Side-chain swaps in a nanobody against a Streptomyces regulator

The target was a helix-turn-helix transcriptional regulator from Streptomyces: MRAMPRSNNDKFPLFYVTDGPWPQVVLAPTAPLSAHCGLLLARDLDRTMRSRELSLRGLAEMAQVAHSTVARVLNGEVLPDIGTLTRLEDALDLQLWPGPAAVRAAAAGGTANPGRL

The starting nanobody, numbered sequentially along its chain like the target, was: QVQLVESGGGLVQAGGSLRLSCAASGFTFSDILSGWYRQAPGKQRELVAAIDRNGDGNYGDSVKGRFTISRGNAKNTVYLQMNSLSVEDTAVYYCARNWTPFDPDHDLRIQRYWGQGTQVTVSS

In silico complex, binder last:
């Protein structure tokens, strides 16, 4: 597979924040779908950790990932690679990555909050 | 209490240069991402440049190659060197800093702090 990067022009999600405190933020109109997916992932991960009373280290141990990686994903500093994402989803028994269709549906006001996730 | 002070704005002729500074005080947290944003009249605020915790600069497409972001040695000040300025660069420039606690066992929510803005006006 060619190393053709969505990441060549796509920055990490935090880069595109124009207003608000992470993760309850406004992303720039130029933000790519990957940044929106990363924001949704961070929100879902944070919500799940709070509801299950999981610490950063606890989740990192369960998923066998570095705690600094979990922290950076939560803060929008990186997008997780597929391996990390898979381990987190397996450890939590949840789908975390929303994919572009879910981002478009949320942007179209398809559920809960008009204009928000 | 965190305070951000921007300086270095002003009036400059097209083709000229300016250097903006953003000094922070009251910080006891890890600096995750610091950057400059700008807002021209009637437009949404847009990202200009950001420097991450590794010191790597990231730039918006319209300023790439002309602007350079950097940190001072003590990391309490972030600079934006703006070269080859044009009328389209006229805006209020805002410094933003993103910080998180050093302790990885606690809630690592990012705190974002904004400066009050500094006017940059480029005359033709």
């Amino acid at each position: 597979m060619r190393a053709m990067p969505r990441s060549n022009n796509d920055k990490f999600p935090l880069f595109y924040v124009t207003d608000g405190p992470w993760p309850q933020v406004v992303l720039a109109p130029t933000a790519p779908l990957s940044a929106h997916c990363g924001l949704l992932l961070a929100r879902d991960l944070d919500r799940t950790m709070r509801s299950r009373e999981l610490s950063l280290r606890g989740l990192a141990e369960m998923a066998q990932v570095a705690h600094s990686t979990v922290a950076r994903v939560l803060n929008g500093e990186v997008l997780p690679d597929i391996g990390t994402l898979t381990r987190l989803e397996d450890a939590l028994d949840l789908q975390l990555w929303p994919g572009p269709a879910a981002v478009r549906a949320a942007a179209a006001g398809g559920t809960a909050n008009p204009g928000r996730l | 209490q965190v305070q951000l002070v921007e300086s270095g704005g002003g009036l400059v002729q097209a083709g000229g240069s300016l250097r903006l500074s953003c000094a922070a005080s009251g910080f006891t947290f890890s600096d995750i991402l610091s950057g400059w944003y700008r807002q021209a009249p009637g437009k949404q605020r847009e990202l200009v440049a950001a420097i991450d915790r590794n010191g790597d600069g990231n730039y918006g497409d319209s300023v790439k190659g002309r602007f350079t972001i950097s940190r001072g040695n003590a990391k309490n000040t972030v600079y934006l060197q703006m070269n080859s300025l044009s009328v389209e660069d006229t805006a209020v420039y805002y410094c933003a800093r993103n910080w998180t606690p050093f302790d990885p066992d606690h809630d690592l929510r990012i705190q974002r702090y904004w400066g009050q803005g500094t006017q940059v006006t480029v005359s033709s």

All structures and effects on binding were computed, not measured, and reflect how a structure prediction model judged the interface.

Step 1. The nanobody swaps p.Asn98Ala, p.Pro104Glu and p.Arg109Tyr, all in CDR3, gave a predicted loss against the starting design. Arg109 had formed a salt bridge with target Asp46, while Asn98 and Pro104 had only grazed the target. The variant could not be placed reliably, and no single swap could be blamed.

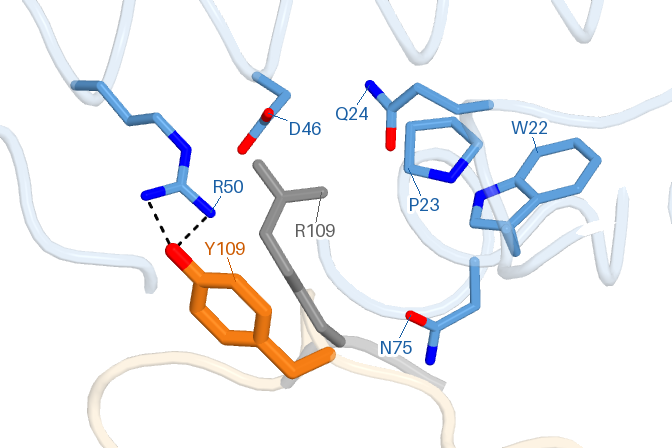
The p.Arg109Tyr swap, with the old side chain gray, the new one orange, and target residues including Asp46 and Arg50 blue. Each close-up shows one of several predicted models, with close polar atoms joined by dashes; the discussion ignores those that don't recur across predictions.

Step 2. Combining p.Leu33Ile, p.Arg53Lys and p.Arg109Tyr was predicted to impair binding. In CDR1, Leu33 had rested against target Phe12 and Leu14, and in CDR2, Arg53 had paired with target Glu77. Both replacements were chemically conservative, but with Tyr109 they yielded no dependable pose from which to trace the cause.

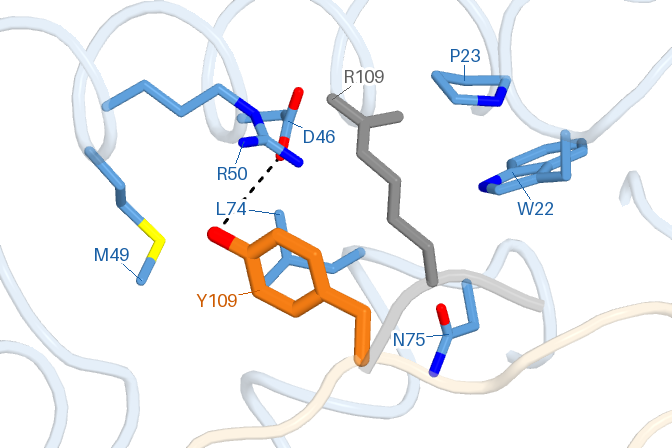
The p.Arg109Tyr swap near target Asp46, Met49 and Arg50.

Step 3. On its own, p.Leu33Trp brought a predicted loss. Tryptophan may have been too bulky for the place leucine occupied beside target Phe12 and Leu14, although its own contacts were uncertain.

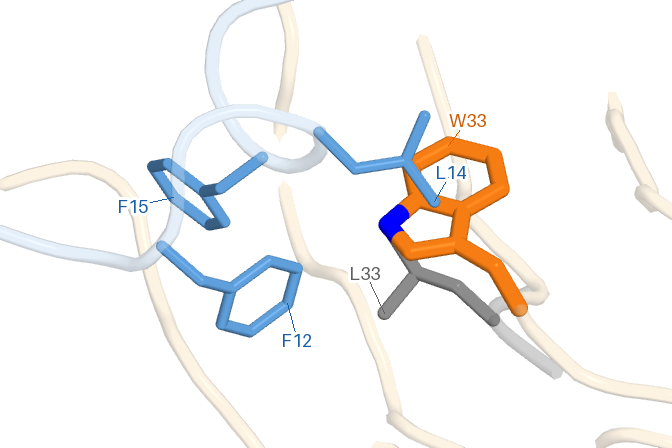
The p.Leu33Trp swap beside target Phe12, Leu14 and Phe15.

Step 4. The set p.Leu33Tyr, p.Asp52Ser and p.Arg109Lys produced a large predicted loss. It put another aromatic ring at position 33, removed a CDR2 charge near target Phe12, and shortened the partner of target Asp46. With no trustworthy pose, these effects could not be separated.

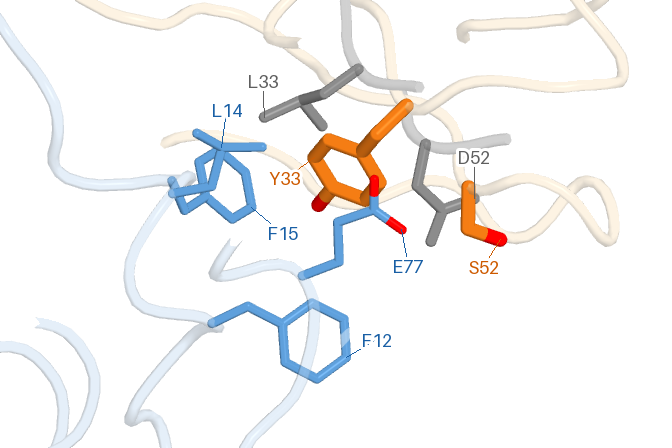
The p.Leu33Tyr and p.Asp52Ser swaps with target Phe12, Leu14 and Phe15.

Step 5. The single swap p.Leu33Val was predicted to impair binding severely. The pose was unresolved, but valine is shorter than leucine and branches nearer the backbone, which may have suited target Phe12 and Leu14 poorly. Losses with both a larger and a smaller residue suggested that shape mattered here as well as hydrophobicity.

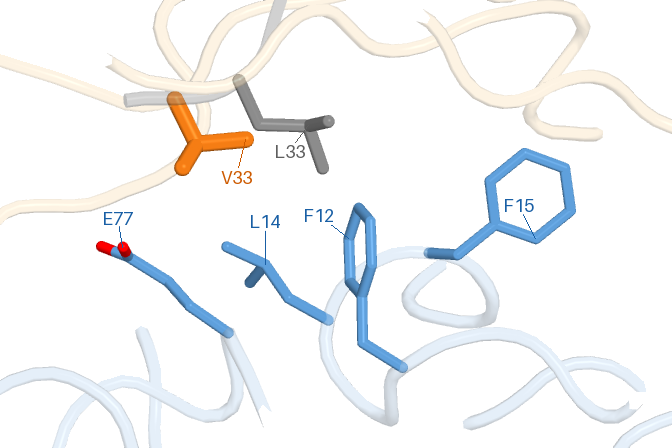
The p.Leu33Val swap with target Phe12, Leu14, Phe15 and Glu77.

Step 6. Tried alone, p.Arg109Tyr left predicted binding about the same and was not kept. Arginine had bridged to target Asp46 but also lay near the positive target Arg50, whereas tyrosine hydrogen-bonded to Arg50. The new bond and the relief of repulsion plausibly offset the lost bridge. This swap alone therefore did not account for steps 1 and 2.

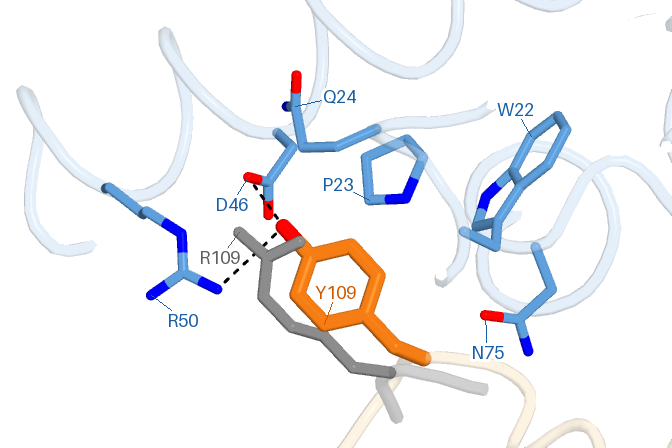
The p.Arg109Tyr swap among target Trp22, Pro23, Asp46 and Arg50.

Step 7. In CDR2, p.Asn58Asp made no appreciable difference to predicted binding. Aspartate retained the contact with target Phe15 and added a salt bridge to target Lys11, perhaps gaining no more than it cost to strip water from the charges. The starting nanobody remained the best design so far.

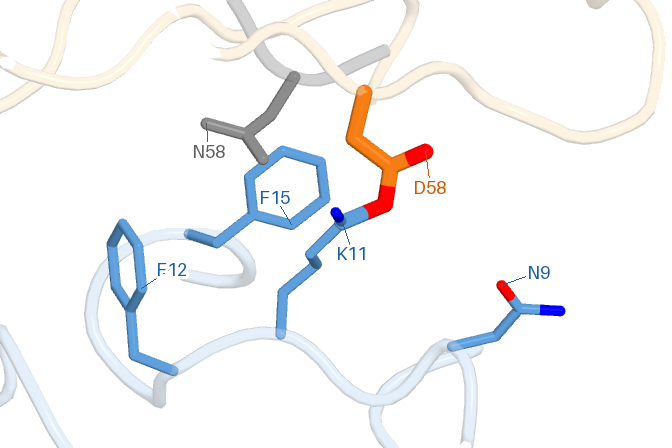
The p.Asn58Asp swap near target Lys11 and Phe15.

Step 8. Together, p.Ile32Leu, p.Asn58Val and p.Asp107Tyr gave a large predicted gain, and all three were carried forward in the best design so far. Leu32 lay against target Glu77, as isoleucine had. Val58 extended the contact with target Phe15 to Lys11 and Tyr16. In CDR3, Tyr107 gave up aspartate's salt bridge with target Arg50 to pack against target Leu74 and Asn75, hydrogen-bonding to Asn75 and the Leu74 backbone.

Broader packing may have outweighed contacts lost elsewhere, including the bond from nanobody Tyr37 to the backbone of target Val17. The credit belonged to the swaps as a group.

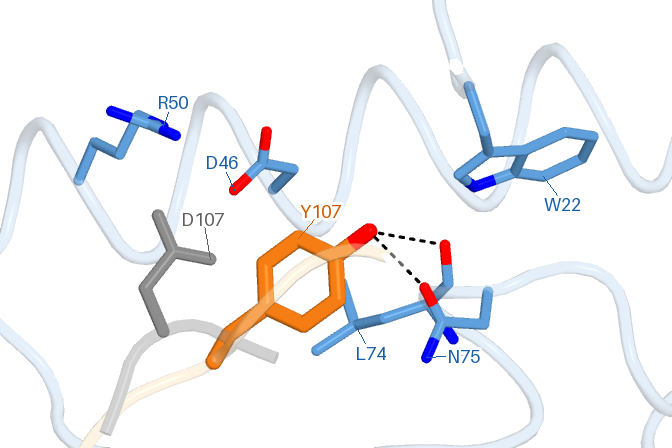
The p.Asp107Tyr swap with target Arg50, Leu74 and Asn75.

Step 9. Adding p.Asp52Asn, p.Asn54Asp and p.Asn98Ala to that design led to a large predicted loss. Asp52 had packed against target Phe15 and Asn98 against target Leu14, while Asn54 had no lasting contact. The variant had no reliable pose, leaving open whether the relocated CDR2 charge or the trimmed CDR3 side chain was responsible.

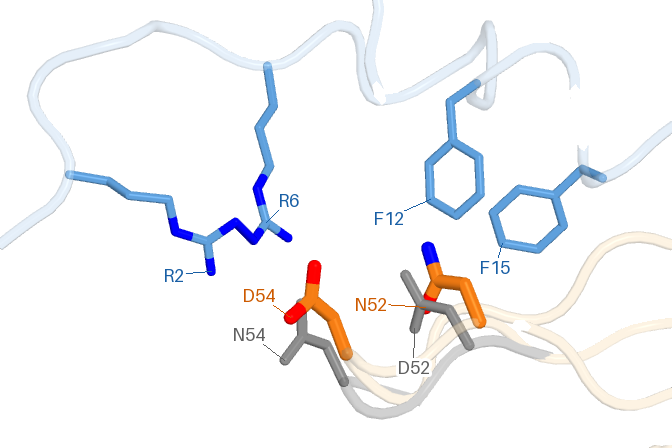
The p.Asp52Asn and p.Asn54Asp swaps, laid onto the earlier design's pose, near target Arg2, Arg6, Phe12 and Phe15.

Step 10. The CDR3 swap p.His106Gly was predicted to impair binding greatly. His106 had made no consistent contact with the target, so contacts did not explain the result. Glycine may have loosened the loop, though the variant could not be positioned with confidence.

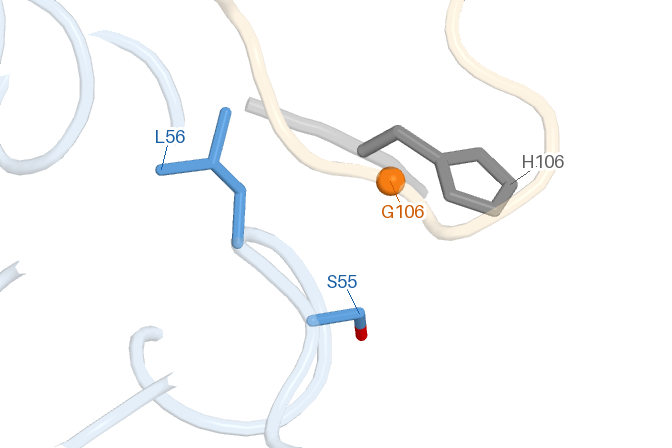
The p.His106Gly swap near target Ser55 and Leu56.

Step 11. Further along CDR3, p.Ile110Val was predicted to improve binding and joined the best design so far. Valine preserved the packing against target Leu14, Trp22 and Asn75, along with the bond from its own backbone to Asn75, but no longer touched target Glu77. A side chain one carbon smaller may have fitted more easily beside that charged residue.

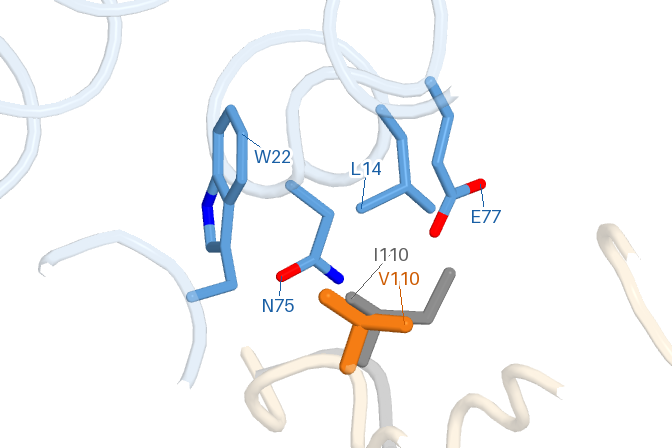
The p.Ile110Val swap among target Leu14, Trp22, Asn75 and Glu77.

Step 12. With p.Leu33Val, p.Asp56Ile and p.His106Gly, the result was a large predicted loss. Val33 still reached target Phe12, Leu14 and Phe15, but Ile56 could not keep aspartate's salt bridge with target Lys11. Elsewhere, nanobody Thr100, Asp105 and Tyr107 lost polar links to target Glu77, Arg57 and Asn75, respectively. The swaps at 33 and 106 had each fared badly alone, so the share due to position 56 was unclear.

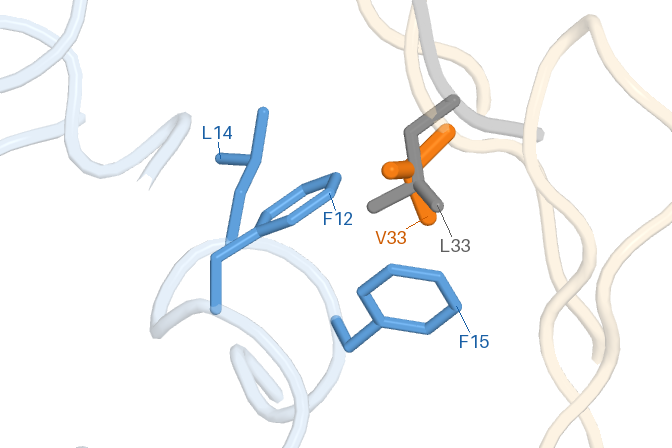
The p.Leu33Val swap beside target Phe12, Leu14 and Phe15.

Step 13. In CDR1, p.Leu32Val caused a steep predicted loss. Leucine had spanned target Leu14 and Glu77. Valine, smaller than both leucine and the original isoleucine, may have lacked the reach, although no dependable pose was available to show this.

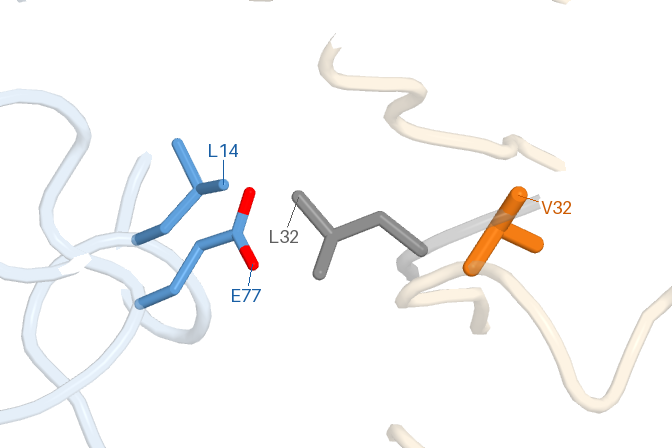
The p.Leu32Val swap with target Leu14 and Glu77.

Step 14. Near the end of CDR3, p.Arg112Ile was predicted to impair binding sharply. Arginine had packed against target Val17 and hydrogen-bonded to the backbone of target Leu14 and Val17. Isoleucine, whose side chain cannot donate such bonds, only brushed target Val17 and Gly20. The pose shifted and polar links to target Lys11, Asn75 and Glu77 disappeared, suggesting that Arg112 had served as an anchor.

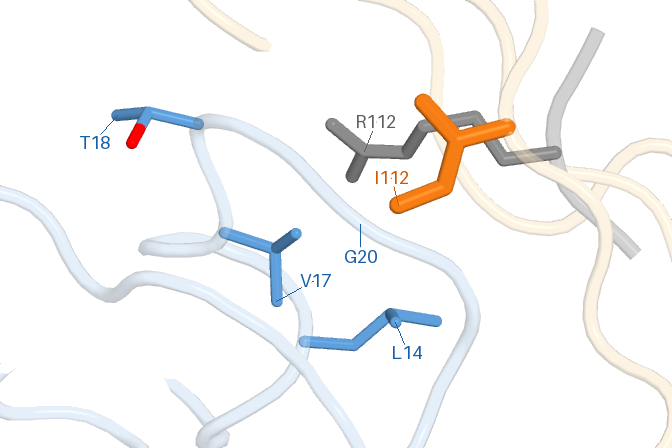
The p.Arg112Ile swap near target Leu14, Val17 and Gly20.

Step 15. The swaps p.Asn98Ser, p.Tyr107Arg and p.Leu108Gln yielded a large predicted loss. Position 98 grazed target Leu14 both before and after. Arg107, however, kept none of tyrosine's hold on target Leu74 and Asn75, and the backbone at 108 lost its bond to Asn75. Disruption of this patch was a likely cause, though no swap was isolated.

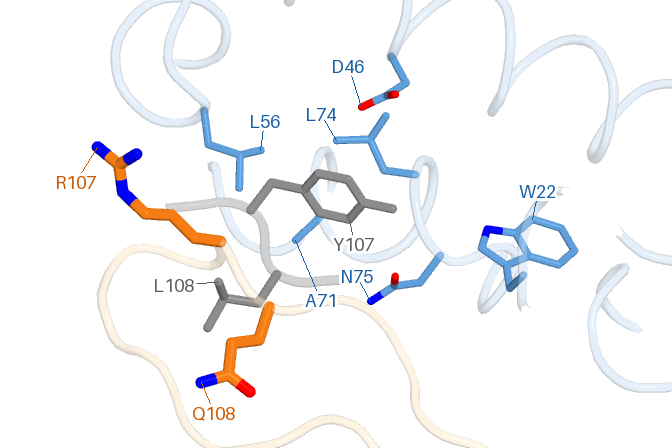
The p.Tyr107Arg and p.Leu108Gln swaps with target Ala71, Leu74 and Asn75.

Step 16. By itself, p.Asn54Asp was predicted to impair binding severely. Neither residue at this CDR2 position touched the target consistently, and neighboring nanobody Arg53 even gained a salt bridge with target Glu77. The contacts left this loss unexplained.

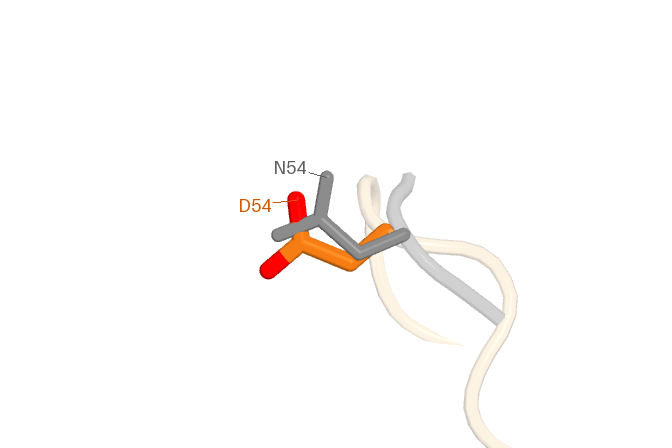
The p.Asn54Asp swap, with the old binder laid onto the new pose and no target residue close enough to draw.

Step 17. Introducing p.Ile51Leu, p.Asp105Glu and p.Arg109Gly gave a large predicted loss. Ile51 had only skimmed target Phe15, whereas Asp105 had bridged to target Arg57, and Arg109 had engaged target Pro23 and Asp46. A longer acid or a flexible glycine could have disturbed CDR3, but the uncertain pose allowed no firm assignment.

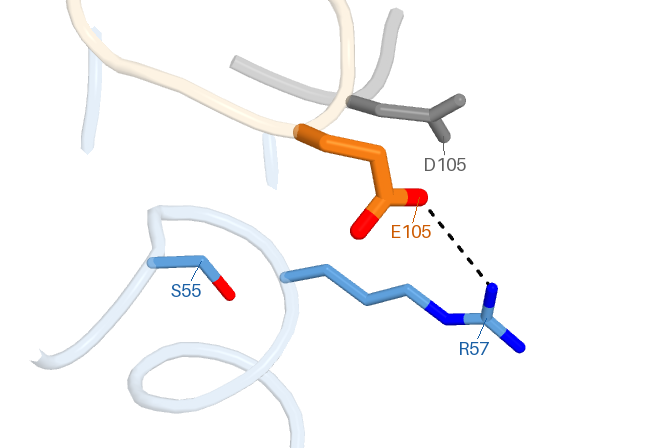
The p.Asp105Glu swap near target Ser55 and Arg57.

The best design overall came from step 11 and carried p.Ile32Leu, p.Asn58Val, p.Asp107Tyr and p.Ile110Val. It showed a large predicted gain over the start, with an interface modelled at moderate confidence.

Its sequence was: QVQLVESGGGLVQAGGSLRLSCAASGFTFSDLLSGWYRQAPGKQRELVAAIDRNGDGVYGDSVKGRFTISRGNAKNTVYLQMNSLSVEDTAVYYCARNWTPFDPDHYLRVQRYWGQGTQVTVSS

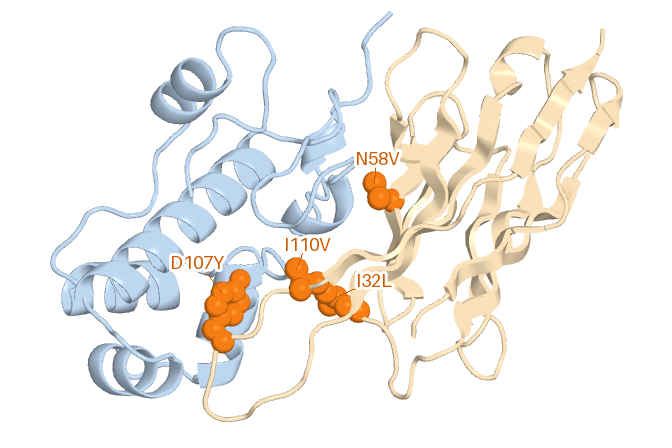
The whole final complex, with the target pale blue, the nanobody pale orange and the side chains that differ from the start as orange spheres.

For the target patch from Lys11 to Tyr16, the predictions favored aliphatic nanobody residues of particular sizes: leucine at 32 and 33, and valine at 58, the last supported only as part of a group. Nanobody Asp56 supplied a countercharge to target Lys11.

In CDR3, they favored Tyr107, also introduced in that group, to combine packing and hydrogen bonding at target Leu74 and Asn75. They preferred a compact valine at 110 against target Leu14 and Trp22, and a long hydrogen-bond donor, arginine, at 112 for the target backbone. Nanobody Asp105 paired with target Arg57, while position 109 accepted either arginine or tyrosine in the starting design.

The predictions argued against valine at nanobody position 32, valine or tryptophan at 33, and isoleucine at 112. They also disfavored aspartate at 54 and glycine at 106, even though those positions made little or no contact with the target.